Client: Which surface of the target does this minibinder cover?

Consultant: The target is a metallo-beta-lactamase domain-containing protein, and the binder covers a patch made mostly of loops, mixing aromatic rings, prolines and charged groups. All structures and outcomes here are computed predictions, not laboratory measurements.

Client: Here is the target: MEISKGVEMLDLDFHGNIIHPILLWDQDMSVLIDTGFPGQMEDLRVAMEKTGVPLDKLKAVILTHQDVDHIGSLPEILQECGDQVHVYSHELDKPYIQGEIPLLKDGHVENPPKGRVDHTVSDGQELPFCGGIRVIHTPGHTLGHISLYLKQSKILIAGDSMYSVNGFLEGIHVPTTPDMNAARLSLKKYVDLDIASVVCYHGGLSNGNVKDRIVELSQGLR

And the 63-residue starting binder: MKETQEEEYERKKQEHADRTAREIAEIQEELRTKPLSKKEEKKLKKKLKVDQMAYKIFLHGFW

The two are predicted to dock like this:
Amino acid sequence: MEISKGVEMLDLDFHGNIIHPILLWDQDMSVLIDTGFPGQMEDLRVAMEKTGVPLDKLKAVILTHQDVDHIGSLPEILQECGDQVHVYSHELDKPYIQGEIPLLKDGHVENPPKGRVDHTVSDGQELPFCGGIRVIHTPGHTLGHISLYLKQSKILIAGDSMYSVNGFLEGIHVPTTPDMNAARLSLKKYVDLDIASVVCYHGGLSNGNVKDRIVELSQGLR
Amino acid sequence: MKETQEEEYERKKQEHADRTAREIAEIQEELRTKPLSKKEEKKLKKKLKVDQMAYKIFLHGFW
Repeated sequence: MEISKGVEMLDLDFHGNIIHPILLWDQDMSVLIDTGFPGQMEDLRVAMEKTGVPLDKLKAVILTHQDVDHIGSLPEILQECGDQVHVYSHELDKPYIQGEIPLLKDGHVENPPKGRVDHTVSDGQELPFCGGIRVIHTPGHTLGHISLYLKQSKILIAGDSMYSVNGFLEGIHVPTTPDMNAARLSLKKYVDLDIASVVCYHGGLSNGNVKDRIVELSQGLR
Repeated sequence: MKETQEEEYERKKQEHADRTAREIAEIQEELRTKPLSKKEEKKLKKKLKVDQMAYKIFLHGFW
């Protein structure tokens, strides 16, 4: 679903679990935000091709965090695209993504997906892609979890800092959030952003009164 | 009658795992009973390996 010009929310179905990577593009390049579960490279490719943006335009992969359902196709993307693609993550998740440390929440996974991280990003950094991408360090779900704010479209790409159900923001998913104190503080970083819509990796698009809802969630309200 | 987030998460994990187990059983039956080309057999064996990994992911946790 194209949420705004050059911003596509992808729909991947992994055995009934629906997740939402994001494809961004402009006249020069595309950027993929998260890569699905292991084994989803073909589904991911099909979803990207449906946008009409060719894979040879892909120049960046931004990983919101280290979890297995976000880095799953990273090995295949790197194998197919090689040096065409640069991988971005927060420094605190980089060693996990590179397979140097067992995944924080998925250490039980044998032979987890892994790949190089070429660039680390930090809180408040602006990436000069696709109209500008502001990085927000939003730890709690993982140490190096990041969200991405697209100022031109007023879209918050929340990763797993929040989840949603049928367009309603439910907030922090407690069972999968090791550091609830950090996660609650991270939500406060959204309060001053001009947000028209939120994409949650789990749950998809929310665009009705999200600004007021984010304030409620940042205060610990349900 | 209200399900906690934790109860919902455990239920969803089991639902995804059960669906994956049925898909694994279907692939195993097809490999055992159907006349498959070498290409078809290789494709099914690859999918089986992915689904077996998926089953473990759903049983132990994801998100």

How do they meet?

Consultant: The binder's first helix runs from target Pro175 to target His15. Its second lies against target Phe14, Pro38 and Glu110, and its tail reaches target His141 and His202. Each round is compared with the parent, the best design so far.

Client: What does K2P/E8R/W63G do?

Consultant: It ranks better and becomes the parent. At the binder's tip, Trp63 rests against target Asp160, Tyr163, His173, Thr176 and His202. Glycine gives that up, but keeps backbone hydrogen bonds to target Lys105 and His141 and adds one to Asp106. A small, flexible end may settle more easily, though the credit cannot be separated from binder Arg8, which grazes target Val165, or Pro2, which has no lasting contact.

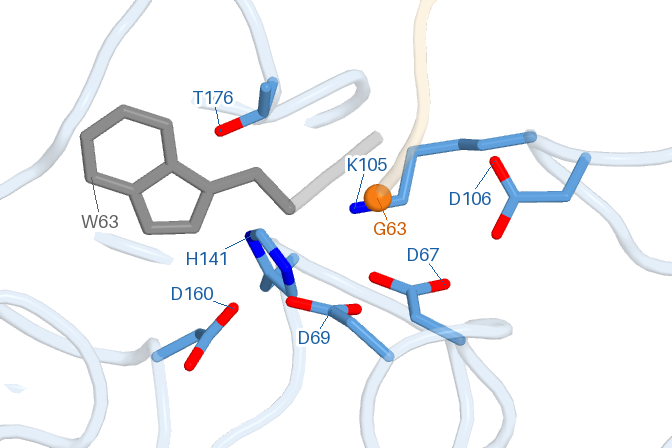
W63G near target Lys105, Asp106 and His141, with the old side chain gray, the new one orange and target residues blue. These views use one predicted model apiece and draw its polar contacts as dashes; the description keeps to bonds found in a majority of the models.

Client: And H60L/F62I?

Consultant: That ranks far worse. At the end of the binder's second helix, Leu60 meets target His108 just as histidine does. In the tail, Ile62 keeps target Phe37 but loses Asp69. A branched side chain may fit less well than a flat ring, but either change could be responsible.

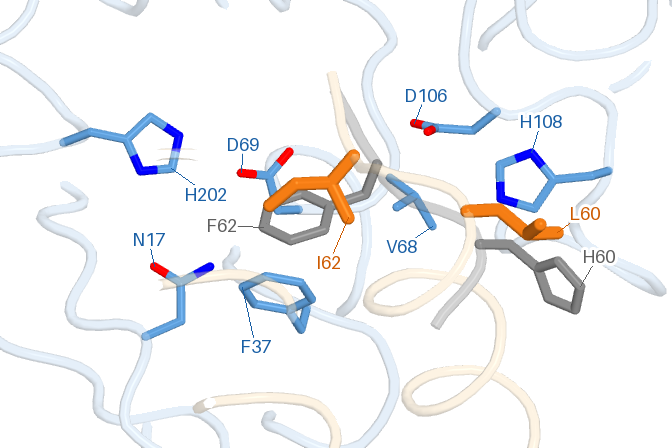
H60L/F62I with target Phe37, Asp69 and His108.

Client: What about F62H alone?

Consultant: It ranks about the same, so the parent stays. Binder His62 keeps both target Phe37 and Asp69 and adds a hydrogen bond to Asn17, while binder Gly63 loses its bond to target Lys105. This suggests that ring shape matters more here than hydrophobicity.

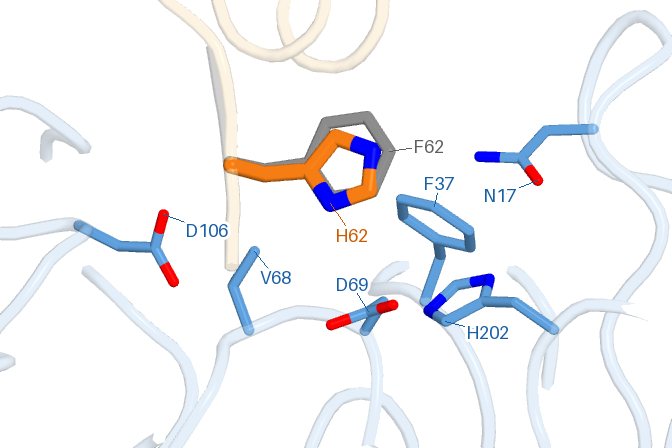
F62H beside target Asn17, Phe37 and Asp69.

Client: How does M53Q fare?

Consultant: It is predicted to bind better and is carried forward. On the second helix, Met53 leans on target Pro38, whereas glutamine hydrogen-bonds to the backbone of target Glu110. Binder Asp51 also gains packing against target His15. A polar amide plausibly suits this exposed backbone better than a greasy side chain.

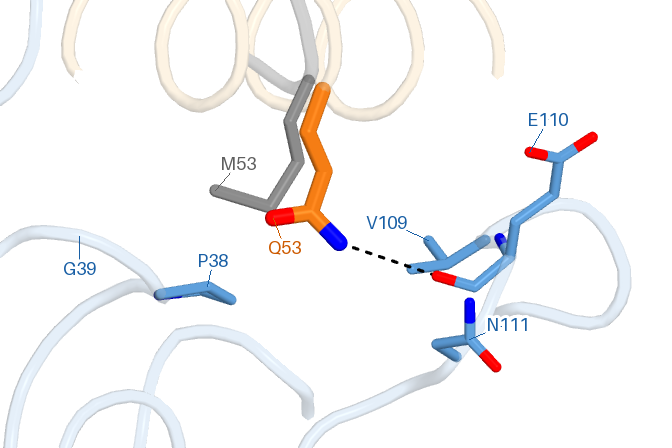
M53Q with target Pro38, Val109 and Glu110.

Client: What happens with R19E?

Consultant: The ranking hardly moves, and Arg19 stays on the first helix. Arginine touches target His15 and Gly16, glutamate only His15, and binder Asp51 loses its new packing. Since reversing the charge is tolerated, a positive charge seems unnecessary here.

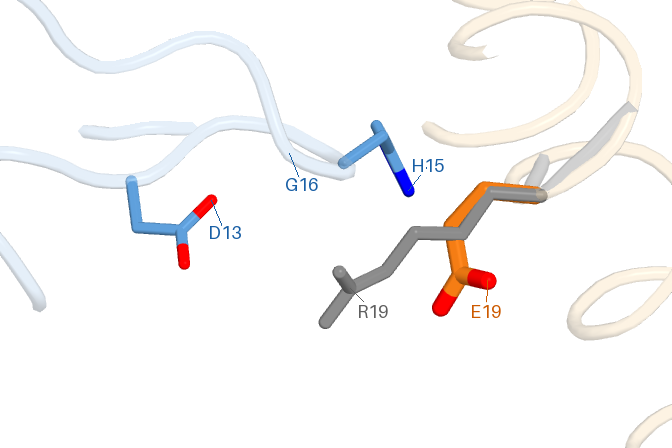
R19E near target His15 and Gly16.

Client: And Y9H/H16N/T20S, all on the first helix?

Consultant: That round ranks worse. Binder His9 keeps tyrosine's contacts with target His173 and Pro175 but misses Thr176. Binder Asn16 hydrogen-bonds to target Asn17 instead of the His15 backbone, and binder Ser20 loses threonine's contact with target His15. Binder Phe58 also parts from target Asn17 and Phe37. Despite some gains elsewhere, three smaller side chains may leave the interface less well filled.

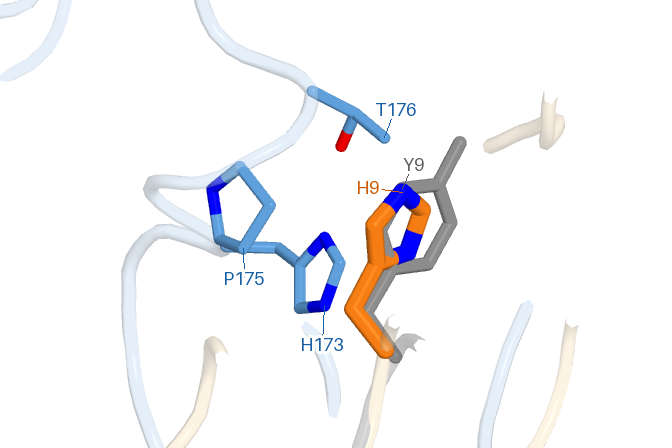
Y9H against target His173, Pro175 and Thr176.

Client: What does H16N do by itself?

Consultant: It also ranks worse, so it could account for some of the previous loss. Binder His16 bonds to the backbone of target His15 and lies against Gly16 and Asn17; asparagine offers only a hydrogen bond to Asn17. Binder Arg19 takes over the backbone bond but leaves target Gly16, and binder Thr20 leaves target His15. Asparagine may seat the helix less favorably against this loop.

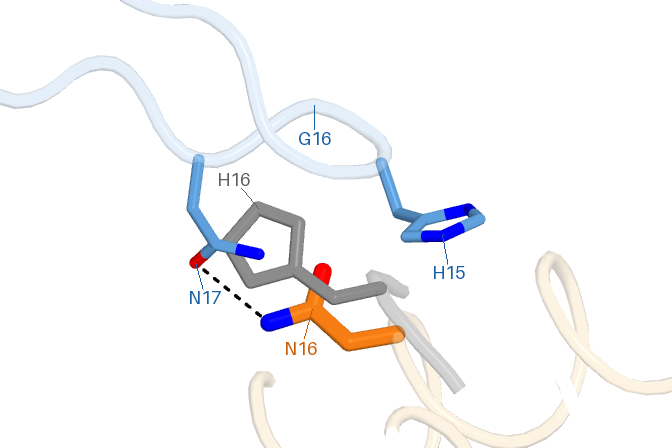
H16N beside target His15, Gly16 and Asn17.

Client: How about H16G/V50L?

Consultant: This pair ranks better and becomes the parent. Binder Gly16 only brushes target His15, whose backbone again bonds to binder Arg19. On the second helix, Leu50 covers target Gly39 as valine does. Further off, binder Arg8 gains a salt bridge to target Glu170, binder Gln5 shifts its packing from target Val174 to His173, and binder Asp51 loses its bond to target His15. Glycine may let the helix settle in a way asparagine does not, or the larger leucine may supply the benefit.

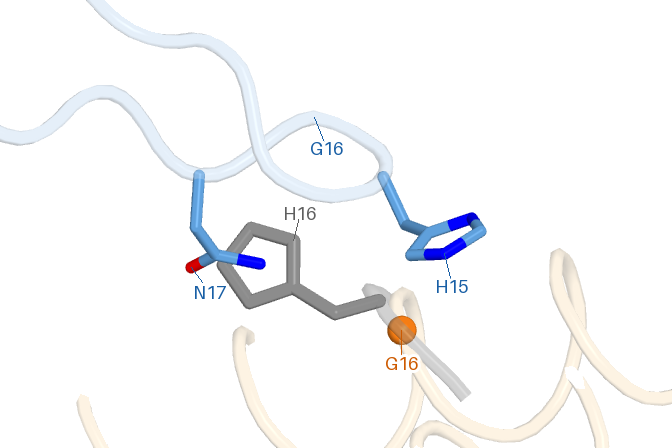
H16G with target His15, Gly16 and Asn17.

Client: What comes of T20H/G63R?

Consultant: It is predicted to bind far worse. The binder cannot be placed reliably, so there are no new contacts to read. In the parent, Thr20 touches target His15, and the Gly63 backbone now bonds to target His141, Tyr163 and Thr176. Larger side chains might disrupt either site, but the blame cannot be assigned.

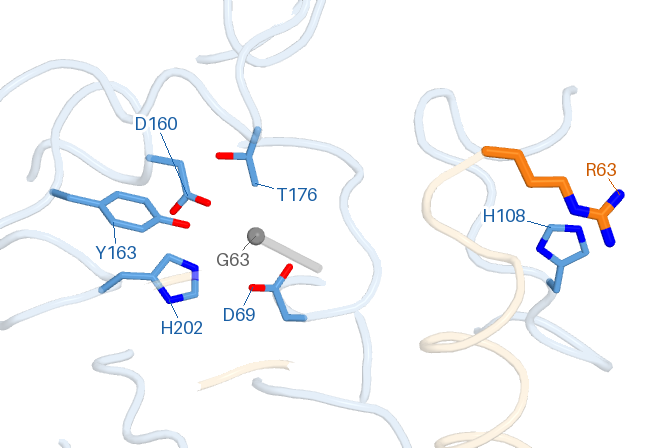
G63R laid onto the parent's pose, among target Asp160, Tyr163, Thr176 and His202.

Client: And E6L/K12E/F62P?

Consultant: It ranks worse. On the first helix, Leu6 retains target Pro175, and Glu12 loses lysine's faint touch on target Asn17. In the tail, Phe62 by now contacts target Asn17, Phe37 and His202, while proline reaches only Phe37. Binder Gly63 loses its bond to target Tyr163, and the Arg8 salt bridge goes too. Proline's rigid backbone and lack of an aromatic face make it a plausible cause, though it is not isolated.

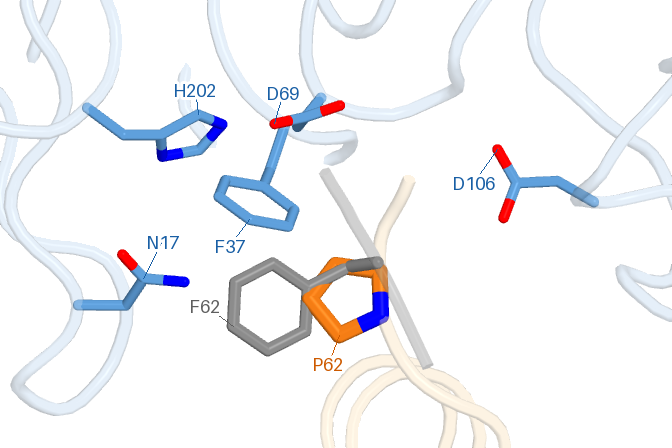
F62P near target Asn17, Phe37 and His202.

Client: Where does E6Q/I57A land?

Consultant: It ranks worse than the parent. Binder Gln6 still meets target Pro175, but trimming Ile57 on the second helix removes its contact with target Phe37. Binder Gln53 slips off target Pro38, and the Arg8 salt bridge is lost. The missing hydrophobic bulk seems the likelier cause.

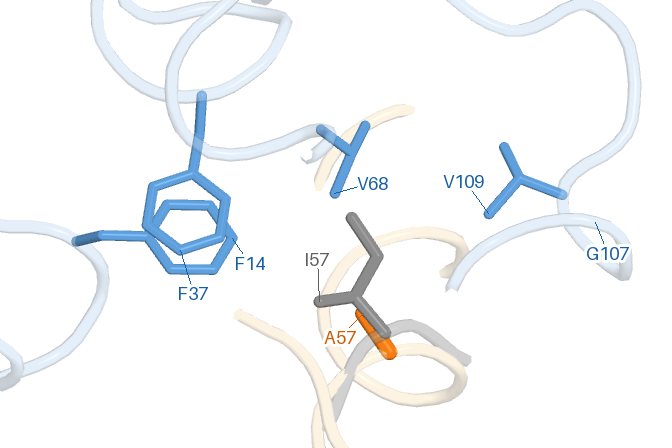
I57A with target Phe14, Phe37 and Val68.

Client: What about E6D?

Consultant: Predicted binding is essentially unchanged, and the parent stays. The shorter aspartate only skims target Pro175, so that contact appears to matter little. This supports the suspicion that the other changes cause the previous two losses.

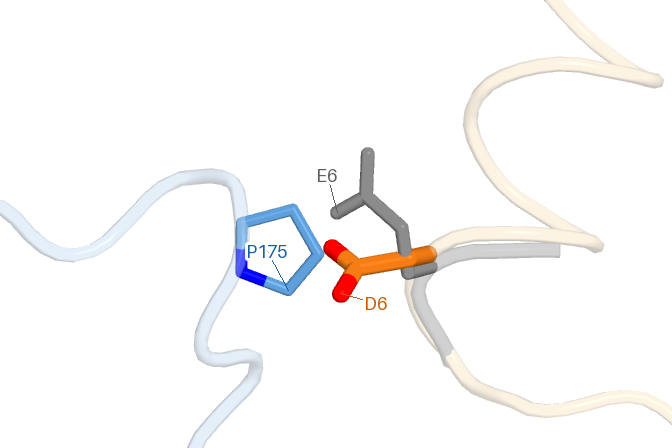
E6D beside target Pro175.

Client: And Q14K/Q28K/L59K?

Consultant: It ranks about level with the parent and is not kept. None of these helical binder positions has a lasting target contact before or after, which probably explains why they accept lysine.

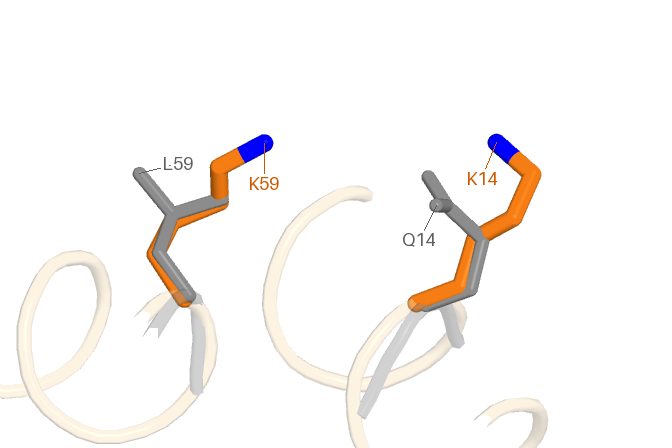
Q14K and L59K, with no target residue near enough to draw.

Client: How does K49G/F58L do?

Consultant: It is predicted to bind worse. On the second helix, Leu58 keeps target Phe14 and His15 but lacks phenylalanine's reach to Asn17. Target His15 trades its hydrogen bond with binder Glu23 for one with Thr20, and the Arg8 salt bridge disappears. Binder position 49 makes no steady contact either way, but glycine could loosen the helix, so both changes are suspects.

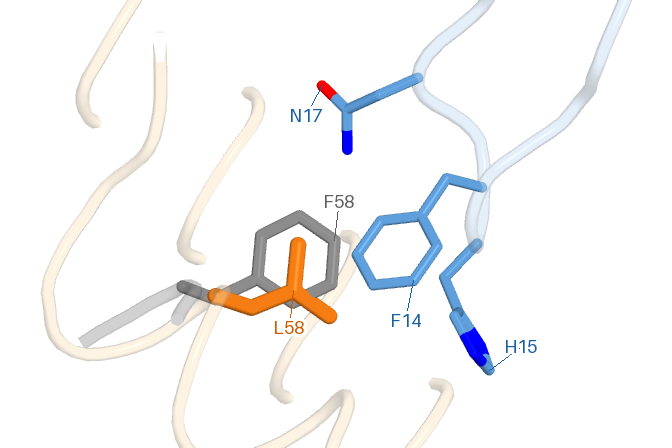
F58L against target Phe14, His15 and Asn17.

Client: And Q53N?

Consultant: It ranks about the same, so Gln53 remains. In the parent, glutamine touches target Pro38 and Val109 and bonds to the Glu110 backbone, whereas asparagine scarcely reaches Glu110. The contacts don't explain the tie. Glutamine's earlier advantage over methionine may owe more to polarity than to that particular bond.

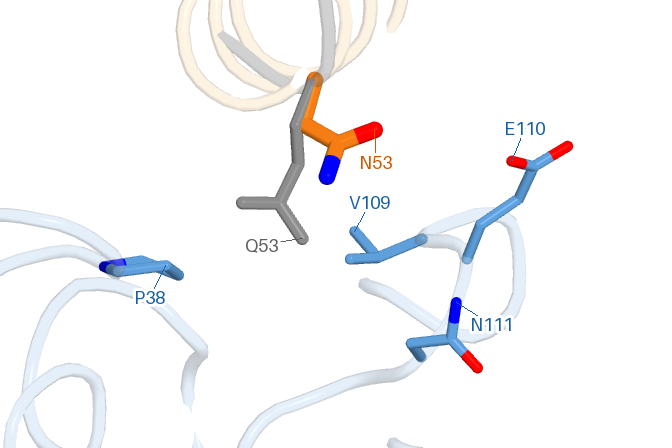
Q53N near target Pro38, Val109 and Glu110.

Client: Which design is best overall?

Consultant: The one carrying K2P/E8R/H16G/V50L/M53Q/W63G. It ranks far better than the start, and its interface is predicted with confidence. Its sequence is: MPETQEERYERKKQEGADRTAREIAEIQEELRTKPLSKKEEKKLKKKLKLDQQAYKIFLHGFG

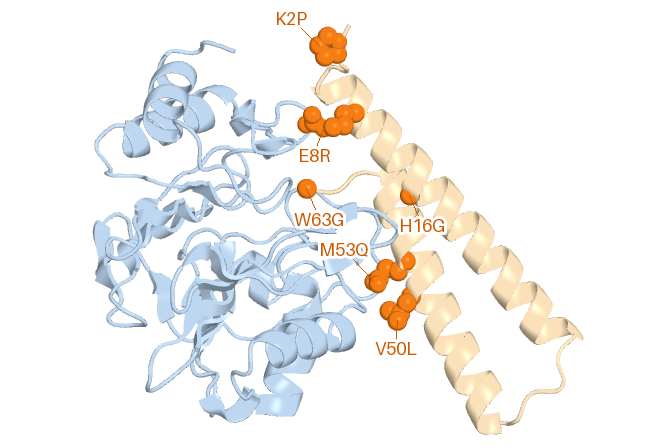
The whole final complex, with the target pale blue, the binder pale orange and side chains that differ from the start as orange spheres.

Client: So what does this target want from a binder?

Consultant: The predictions favor a hydrophobic center, with bulky Ile57 against target Phe37, aromatic Phe58 against target Phe14, His15 and Asn17, and a flat ring at binder position 62. They also favor glycine at 63, with its backbone bonding to the target, and a polar amide at 53. Glycine at 16 and leucine at 50 are favored as a pair.

Around that center, binder Gln5, Arg8 and Tyr9 hold the target stretch from Glu170 to Thr176, while binder Arg19, Thr20 and Glu23 surround target His15. Binder Lys56 pairs with target Glu110, and binder His60 meets target His108. Binder positions 6, 14, 19, 28 and 59 look tolerant.

The predictions argue against asparagine at 16. Less certainly, because these changes come in groups, they argue against shrinking 9, 57 or 58, losing the aromatic ring at 62, or combining histidine at 20 with arginine at 63.